Engineer: The target's only tryptophan sits in a helix at the site this antibody Fv faces. The target is a transposase Tc1-like domain-containing protein from Euteleosteomorpha.

Target sequence: MAKTKELSKDTRNKIVDLHQAGKTESAIGKQLGVKKSTVGAIIRKWKTYKTTDNLPQSGAPRKISPRGVKMITRTVSKNPRTTQEDLVNDLQRAGTKVTKTTISNTLRRQGLKSCSAKRVPPA

Starting Fv: VH: QVQLQQSGAELVRPGTSVKVSCKASGYTFTDEYMQWIKQRPGQGLEWIGVIDPDDGDTDYNANFKGKATLTADKSSSIVYMQLSSLTSDDSAVYFCARLTSSDTHGFTYWGQGTTLTVSS VL: DVVMTQTPLSLPVSLGDQASISCSSSQSVYYSYSGNNLHWYLQKPGQSPKLLIYKASNRASGVPDRFSGSGSGTYFTLKISRVEAEDLGVYFCSQVYDRPYTFGGGTKLEIK

Modelled complex:
Amino acid sequence: MAKTKELSKDTRNKIVDLHQAGKTESAIGKQLGVKKSTVGAIIRKWKTYKTTDNLPQSGAPRKISPRGVKMITRTVSKNPRTTQEDLVNDLQRAGTKVTKTTISNTLRRQGLKSCSAKRVPPA
Amino acid sequence: QVQLQQSGAELVRPGTSVKVSCKASGYTFTDEYMQWIKQRPGQGLEWIGVIDPDDGDTDYNANFKGKATLTADKSSSIVYMQLSSLTSDDSAVYFCARLTSSDTHGFTYWGQGTTLTVSS
Amino acid sequence: DVVMTQTPLSLPVSLGDQASISCSSSQSVYYSYSGNNLHWYLQKPGQSPKLLIYKASNRASGVPDRFSGSGSGTYFTLKISRVEAEDLGVYFCSQVYDRPYTFGGGTKLEIK
């Protein structure tokens, strides 16, 4: 039974403690029986967020930047048949991963909820 | 016994580069980060950066990016710090230092210091 | 960056006096698992700094019990109950909580 990517809170805290004591990631991994890559991920998370608590997994919705908001708003305005999938793909090509729900919420906040990208059969 | 033995004093001209060494003994070289600290005369201590001697990964104080370059030689257990484009502001004592193992977290082990004088 | 502010800059004393040195940080250096990442050092002329107190209140090996540290979070104090000649020098605090690691500006303990 392997918890391959989920460590106990105590182990995650010990990793940070050893890092603060000046141990290399390789040495921490050997001492605690943890993969070096996992040690590195915990340390980087702590450096960024000052926590060892689990964060939302990959695939969690990301915020759309103000420029991304302008881009999707213009796209919908110019192309009434634009789908939410089209906007996901557009933002992904621009380096932003978001869900359809995030896009729908963003468009609603921009006053486009009555003009939301609905599936409309080709005329 | 943990020992950090640094290279000797340097007298150099502005605009040149210098390379300071720190030889580590008494512990497993690749198990511990190596830190570098600057002390200008009559002034406090400034952290320069750190090297992981196992894989060569480095992290620098923003004030020293482009000024200091850390490297490590596993076969000899030596860390090097190169300082480039030297000016009189670089005149200082430079220490290599290591944090303690596990329990203490302070800068416990220090080299003897290397005095750098940049003279026009 | 965590800014360390140390006072006083100079502390003239007579031998046998009590001395007190303060260090504050611009943000907390406390982490619940590891405690206060605040450390004290003494640097004598011509020497490297030597660790005196680690994690705010723990004496390093061989440090006399006349040295004591206290404080938590953002404010810390080093006290010397009876200053001896060997205690003269420059005292520094440091945080080893977040990079870049930073030091207080130093306090010179010297004879009046």

Analyst: Every structure and binding effect here comes from a computer prediction, with nothing measured. Numbering is sequential along each chain. Initially, the heavy chain covers the target's Gly22 to Thr24 loop, while the light chain reaches its Gln20, Trp46 and Lys50.

Engineer: The first round puts threonine in place of heavy-chain Tyr33, tyrosine in place of heavy-chain Pro53 and asparagine in place of heavy-chain His105. What happens?

Analyst: The trio is predicted to diminish binding sharply. Threonine still holds the target's Gly22 but loses the ring's packing against His19 and Lys23. Asparagine drops histidine's hydrogen bonds to target Asp17, and the new tyrosine finds no lasting partner. Their effects cannot be separated.

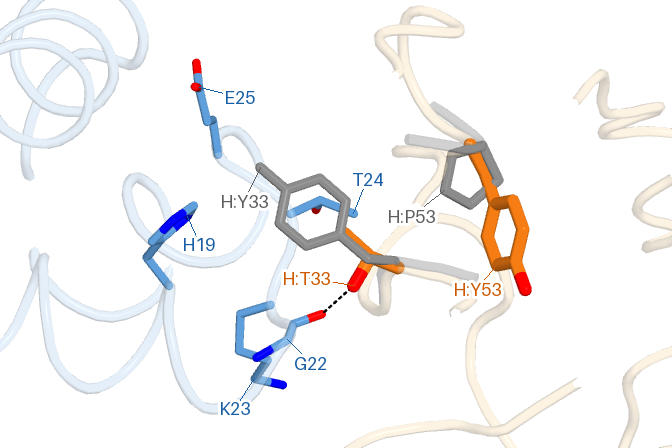
Threonine in place of heavy-chain Tyr33 and tyrosine in place of heavy-chain Pro53 near target His19 to Glu25, with old side chains gray, new ones orange and target residues blue. Each close-up shows one of several predicted models, with close polar atoms joined by dashes; the text goes by what most predictions agree on, which may be fewer bonds.

Engineer: And tyrosine in place of heavy-chain Asp31?

Analyst: Predicted binding is about unchanged, so the baseline stands. A salt bridge to target Lys30 becomes packing, while the backbone hydrogen bond to target Thr24 survives.

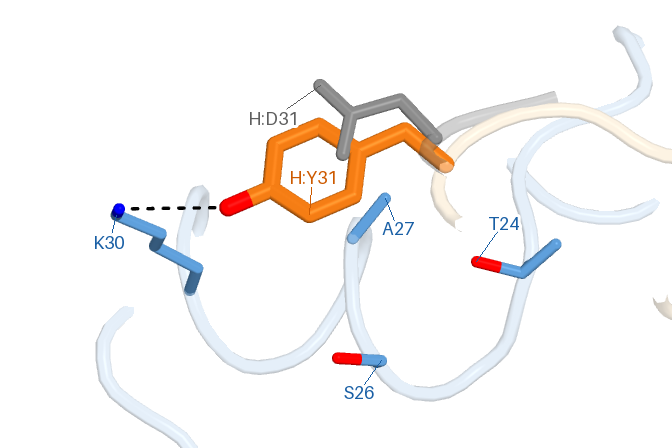
Tyrosine in place of heavy-chain Asp31, near target Thr24, Ala27 and Lys30.

Engineer: What about glutamate in place of heavy-chain Asp59, histidine in place of heavy-chain Ser101 and arginine in place of light-chain Asn37?

Analyst: They leave predicted binding level and are not kept. Glutamate and arginine form salt bridges with target Lys47 and Asp17, respectively. Position 101 leaves target Lys23, and light-chain Tyr31 loses its bond to target Asn13, perhaps cancelling the gains.

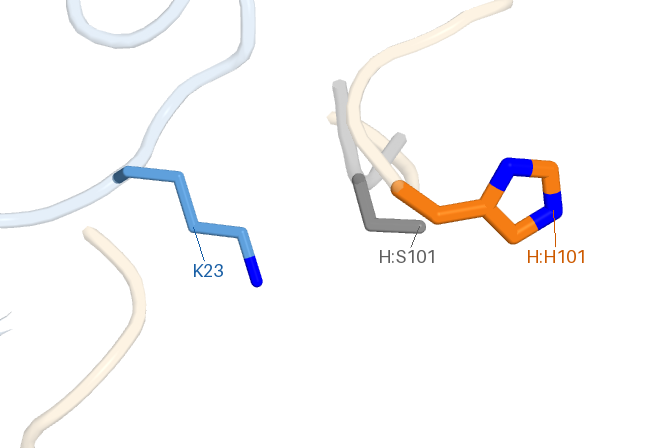
Histidine in place of heavy-chain Ser101, near target Lys23.

Engineer: Phenylalanine in place of heavy-chain Leu99, with leucine in place of light-chain Val96?

Analyst: This pair is predicted to diminish binding greatly, and no reliable arrangement emerges. Leu99 rests against target Ala21 and Gly22, and Val96 grazes target Gln20, so added bulk may not fit.

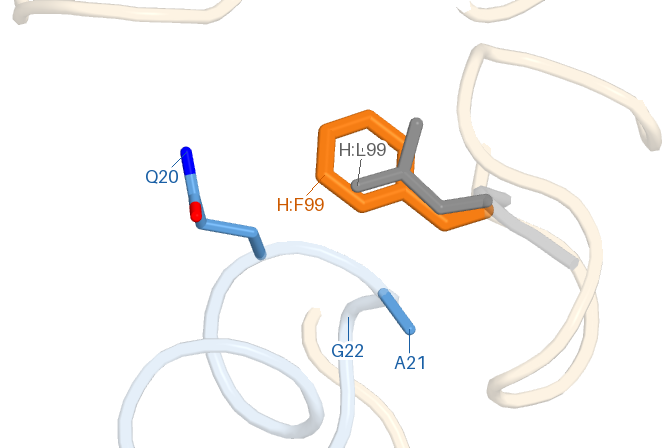
Phenylalanine in place of heavy-chain Leu99, near target Gln20 to Gly22.

Engineer: Glutamine in place of light-chain Tyr31?

Analyst: That is predicted to boost binding and becomes the baseline. Glutamine keeps touching target Trp46 but gives up Asn13 and Val16, while light-chain Ser34 gains a hydrogen bond to target Asp17. The slimmer side chain may let this loop settle better.

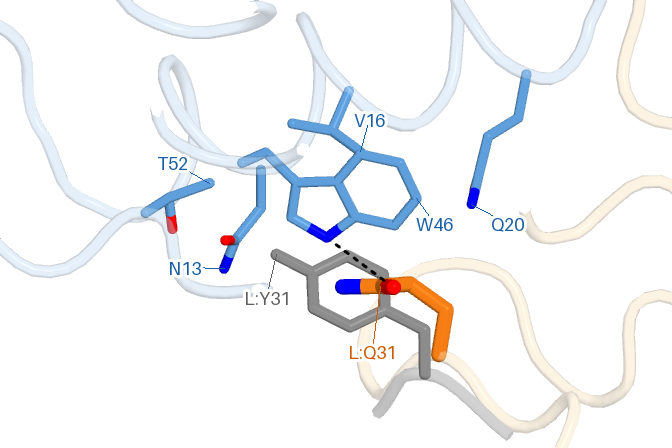
Glutamine in place of light-chain Tyr31, near target Asn13, Val16, Gln20 and Trp46.

Engineer: Lysine in place of heavy-chain Glu32, and asparagine in place of heavy-chain Leu99?

Analyst: Together they are predicted to boost binding, and both join the baseline. Asparagine preserves leucine's packing and adds a hydrogen bond to target Gln20's backbone. Lysine trades a salt bridge with target Lys23 for packing beside that like charge. Asparagine looks the likelier contributor, but neither is isolated.

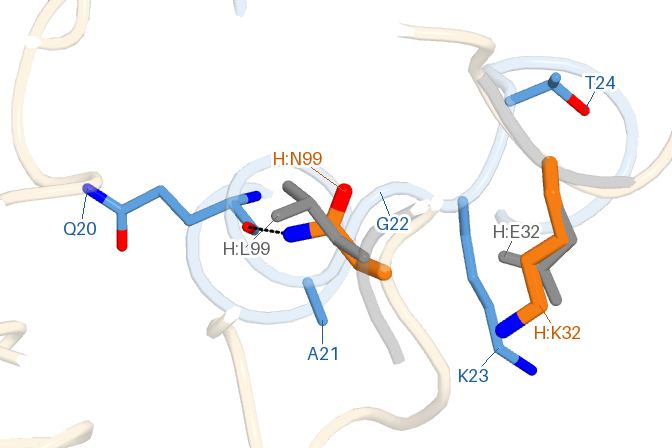
Lysine in place of heavy-chain Glu32 and asparagine in place of heavy-chain Leu99, near target Gln20 to Thr24.

Engineer: How does lysine fare in place of heavy-chain Tyr33?

Analyst: It is predicted to diminish binding. Lysine retains the hydrogen bonds to target His19 and Gly22 but no longer packs against His19, suggesting the flat ring matters. The baseline's salt bridge from heavy-chain Asp59 to target Lys47 also goes.

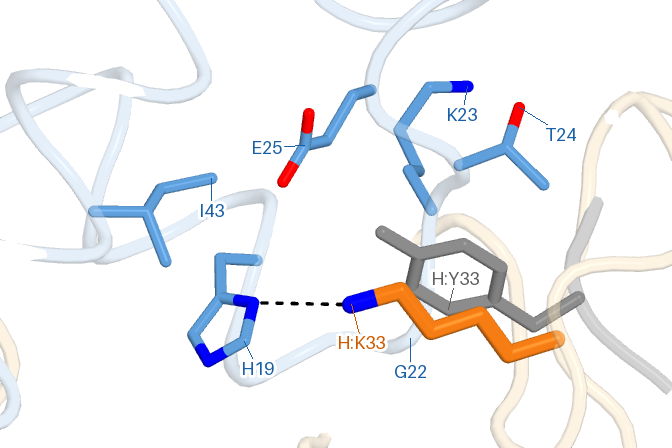
Lysine in place of heavy-chain Tyr33, near target His19 and Gly22 to Glu25.

Engineer: Tryptophan in place of heavy-chain Tyr33, with histidine in place of light-chain Asn37?

Analyst: These are predicted to diminish binding severely, leaving no dependable model of the complex. Tryptophan might crowd the target's loop, or histidine the space by target Gln20.

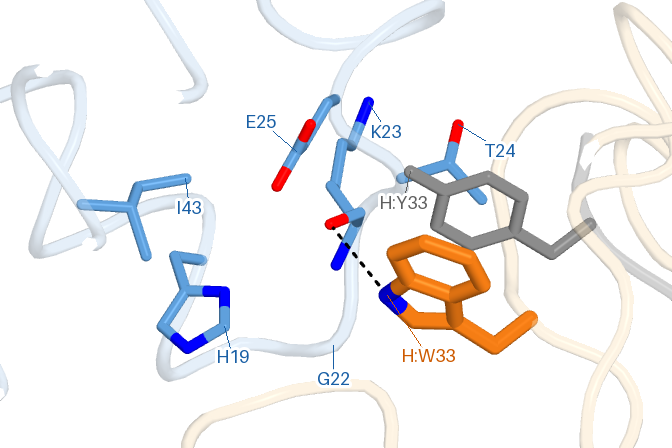
Tryptophan in place of heavy-chain Tyr33, near target His19 and Gly22 to Glu25.

Engineer: Arginine in place of light-chain Asn37, on its own?

Analyst: On this baseline it is predicted to diminish binding steeply. Arginine again bonds to target Asp17 and Gln20, but light-chain Tyr33 shifts from target Lys14 and Asp17 toward Val16 and Trp46, and the bridge to target Lys47 disappears. The earlier trio containing it comes out level, so its effect seems to depend on its surroundings.

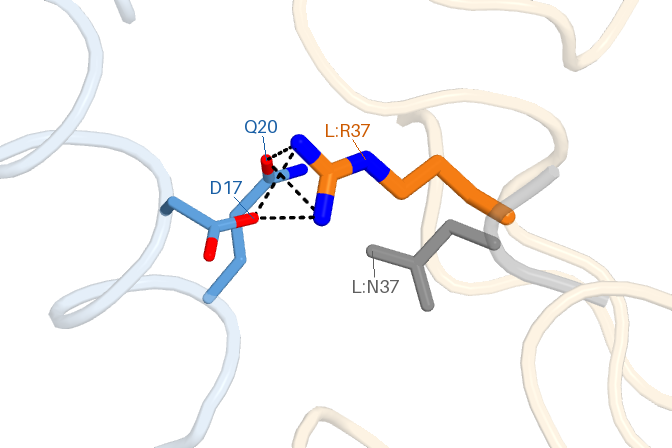
Arginine in place of light-chain Asn37, near target Asp17 and Gln20.

Engineer: Phenylalanine in place of heavy-chain Tyr33, plus arginine in place of heavy-chain Asp54?

Analyst: The combination is predicted to diminish binding greatly, with no trustworthy placement. Phenylalanine lacks the hydroxyl that probably bonds to target His19, and arginine reverses a charge paired with target Lys36. Either could be responsible.

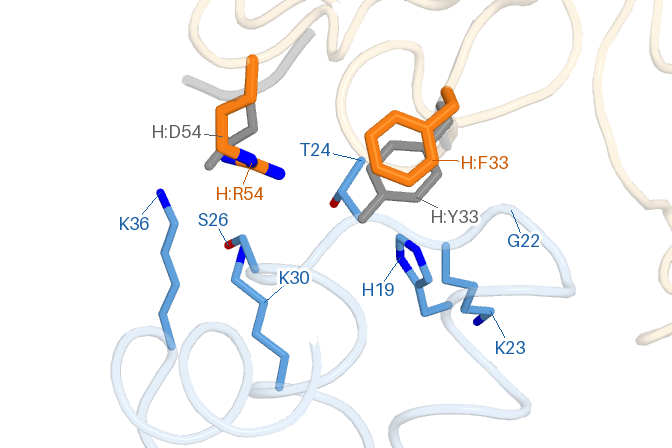
Phenylalanine in place of heavy-chain Tyr33 and arginine in place of heavy-chain Asp54, near target His19, Thr24 and Lys36.

Engineer: Isoleucine in place of heavy-chain His105?

Analyst: Alone, it is predicted to diminish binding sharply. Histidine hydrogen-bonds to both the side chain and backbone of target Asp17, which isoleucine's hydrocarbon cannot do. Only packing against target Gln20 remains, and light-chain Tyr33 also leaves target Lys14 and Asp17.

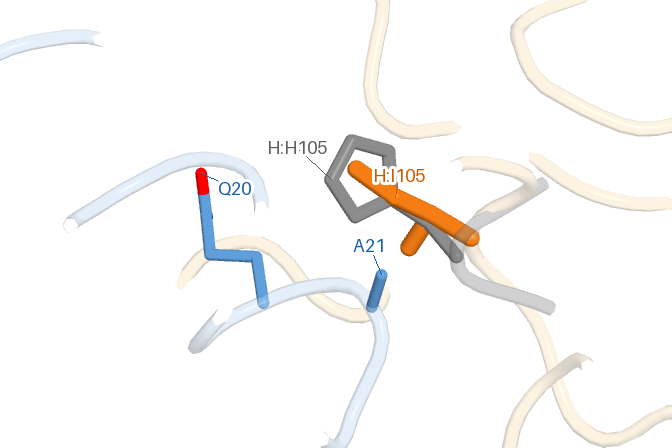
Isoleucine in place of heavy-chain His105, near target Gln20 and Ala21, with the old binder overlaid on the new pose.

Engineer: Tryptophan in place of light-chain Asp98?

Analyst: That replacement is predicted to diminish binding. The ring lies against target Lys50 but cannot form aspartate's salt bridge. Light-chain Gln31 and Ser34 also lose hydrogen bonds to target Gln20 and Asp17.

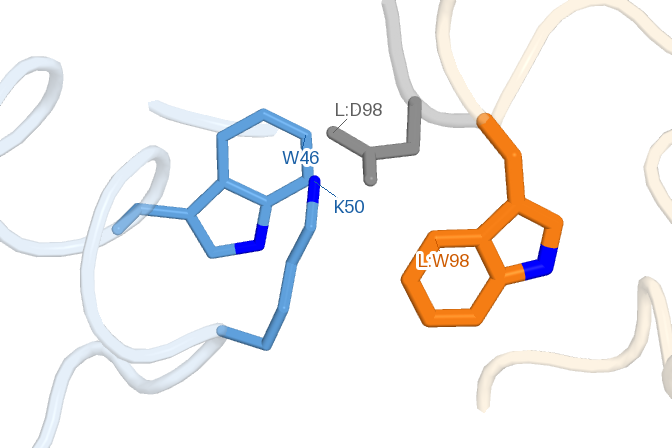
Tryptophan in place of light-chain Asp98, near target Trp46 and Lys50.

Engineer: Tyrosine in place of heavy-chain Asn99, arginine in place of heavy-chain His105 and asparagine in place of light-chain Asp98?

Analyst: They are predicted to diminish binding by a wide margin. Arginine engages target Asp17 and Gln20 closely, but tyrosine forfeits the bond to Gln20's backbone, and the salt bridges to target Lys47 and Lys50 vanish. Those losses may outweigh arginine's contacts.

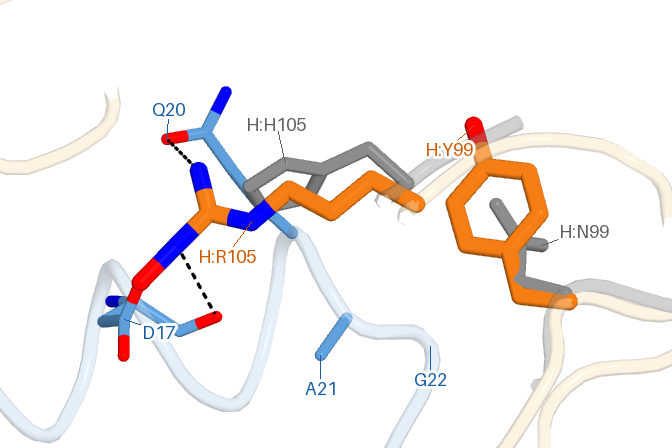
Tyrosine in place of heavy-chain Asn99 and arginine in place of heavy-chain His105, near target Asp17 and Gln20 to Gly22, with the old binder overlaid on the new pose.

Engineer: Glutamine in place of heavy-chain Asp31, and arginine in place of heavy-chain Pro53?

Analyst: The two are predicted to diminish binding heavily, and the complex becomes uncertain. Both sit by target Thr24. Since position 31 tolerates tyrosine, I suspect the loss of proline's compact, rigid ring, though that is an inference.

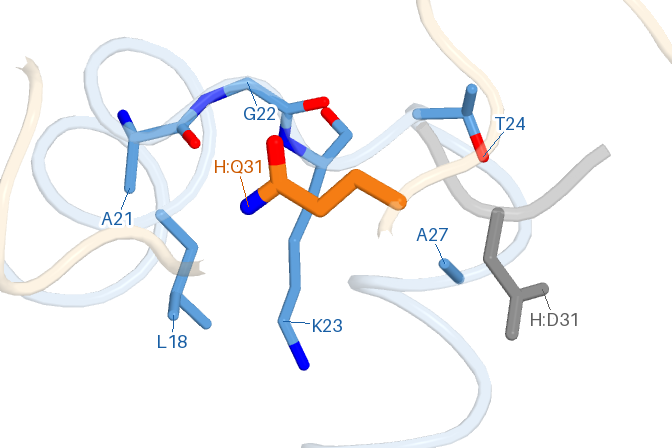
Glutamine in place of heavy-chain Asp31, near target Thr24 and Ala27, with the variant overlaid on the earlier pose.

Engineer: Serine in place of heavy-chain Asp59, glutamate in place of light-chain Tyr97 and histidine in place of light-chain Asp98?

Analyst: This set is predicted to diminish binding drastically. The Fv shifts and all three positions disengage, losing salt bridges to target Lys47 and Lys50, packing against Trp46 and a hydrogen bond to Gln20.

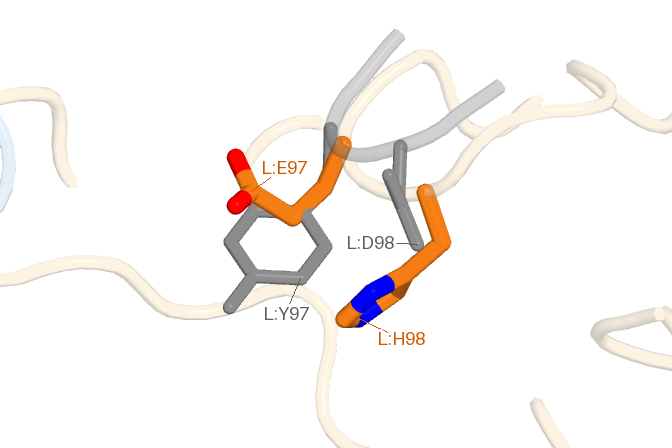
Glutamate in place of light-chain Tyr97 and histidine in place of light-chain Asp98, with the old binder overlaid on the new pose.

Engineer: Glutamine in place of heavy-chain Lys32?

Analyst: Predicted binding holds about steady, and lysine stays. Glutamine only brushes the target's loop, so positive charge seems unnecessary here. The bridge to target Lys47 also goes, suggesting that its loss alone cannot explain the earlier declines.

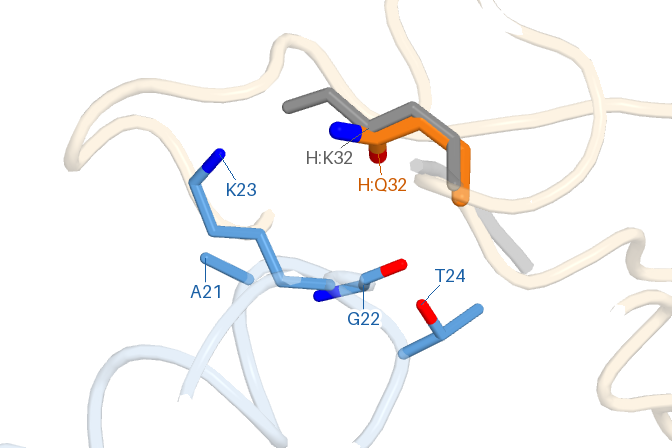
Glutamine in place of heavy-chain Lys32, near target Ala21 to Thr24.

Engineer: Glutamate in place of heavy-chain Ser102, glycine in place of heavy-chain Thr108 and asparagine in place of light-chain Arg99?

Analyst: All three together are predicted to boost binding and are carried forward. Glutamate reaches beyond serine to pack against target Leu18 and hydrogen-bond to target Gln31. Asparagine removes a positive charge beside target Lys47, while position 108 has no stable contact either way. No single replacement can claim the gain.

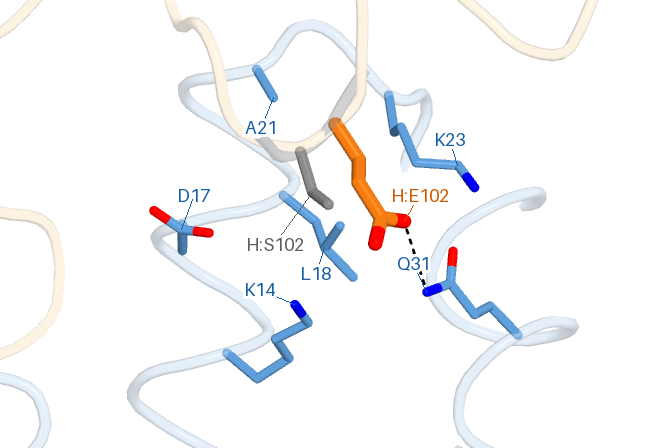
Glutamate in place of heavy-chain Ser102, near target Leu18 and Gln31.

Engineer: Which design is best overall?

Analyst: That latest baseline, predicted to bind far better than the start. It carries heavy-chain Lys32, Asn99, Glu102 and Gly108, and light-chain Gln31 and Asn99.

Final Fv: VH: QVQLQQSGAELVRPGTSVKVSCKASGYTFTDKYMQWIKQRPGQGLEWIGVIDPDDGDTDYNANFKGKATLTADKSSSIVYMQLSSLTSDDSAVYFCARNTSEDTHGFGYWGQGTTLTVSS VL: DVVMTQTPLSLPVSLGDQASISCSSSQSVYQSYSGNNLHWYLQKPGQSPKLLIYKASNRASGVPDRFSGSGSGTYFTLKISRVEAEDLGVYFCSQVYDNPYTFGGGTKLEIK

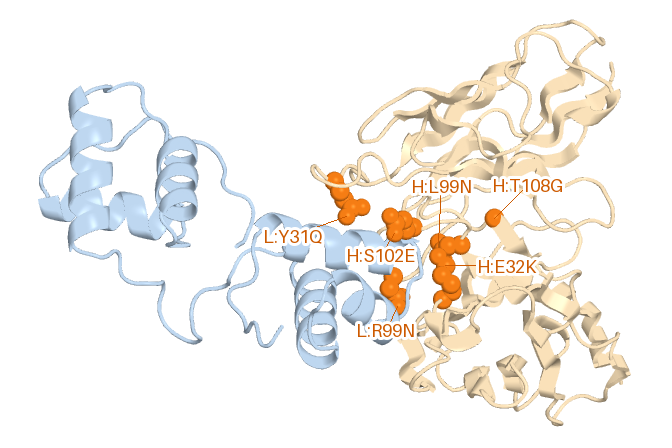
The final complex, with the target pale blue, the binder pale orange and changed side chains as orange spheres.

Engineer: So what does this target want?

Analyst: The predictions favor heavy-chain Tyr33 lying across the target's His19 and neighbouring loop, heavy-chain His105 hydrogen-bonding to target Asp17, and light-chain Asp98 pairing with target Lys50. They also favor glutamine at light-chain 31 and, on evidence from grouped replacements, a small polar residue at heavy-chain 99, glutamate at heavy-chain 102, tyrosine at light-chain 97 against target Trp46 and a neutral residue at light-chain 99. Heavy-chain 31 and 32 tolerate some variety. The predictions argue against aromatic bulk at heavy-chain 99, larger residues at heavy-chain 53, stripping acids away from the target's lysines, and adding a salt bridge that displaces neighbouring contacts.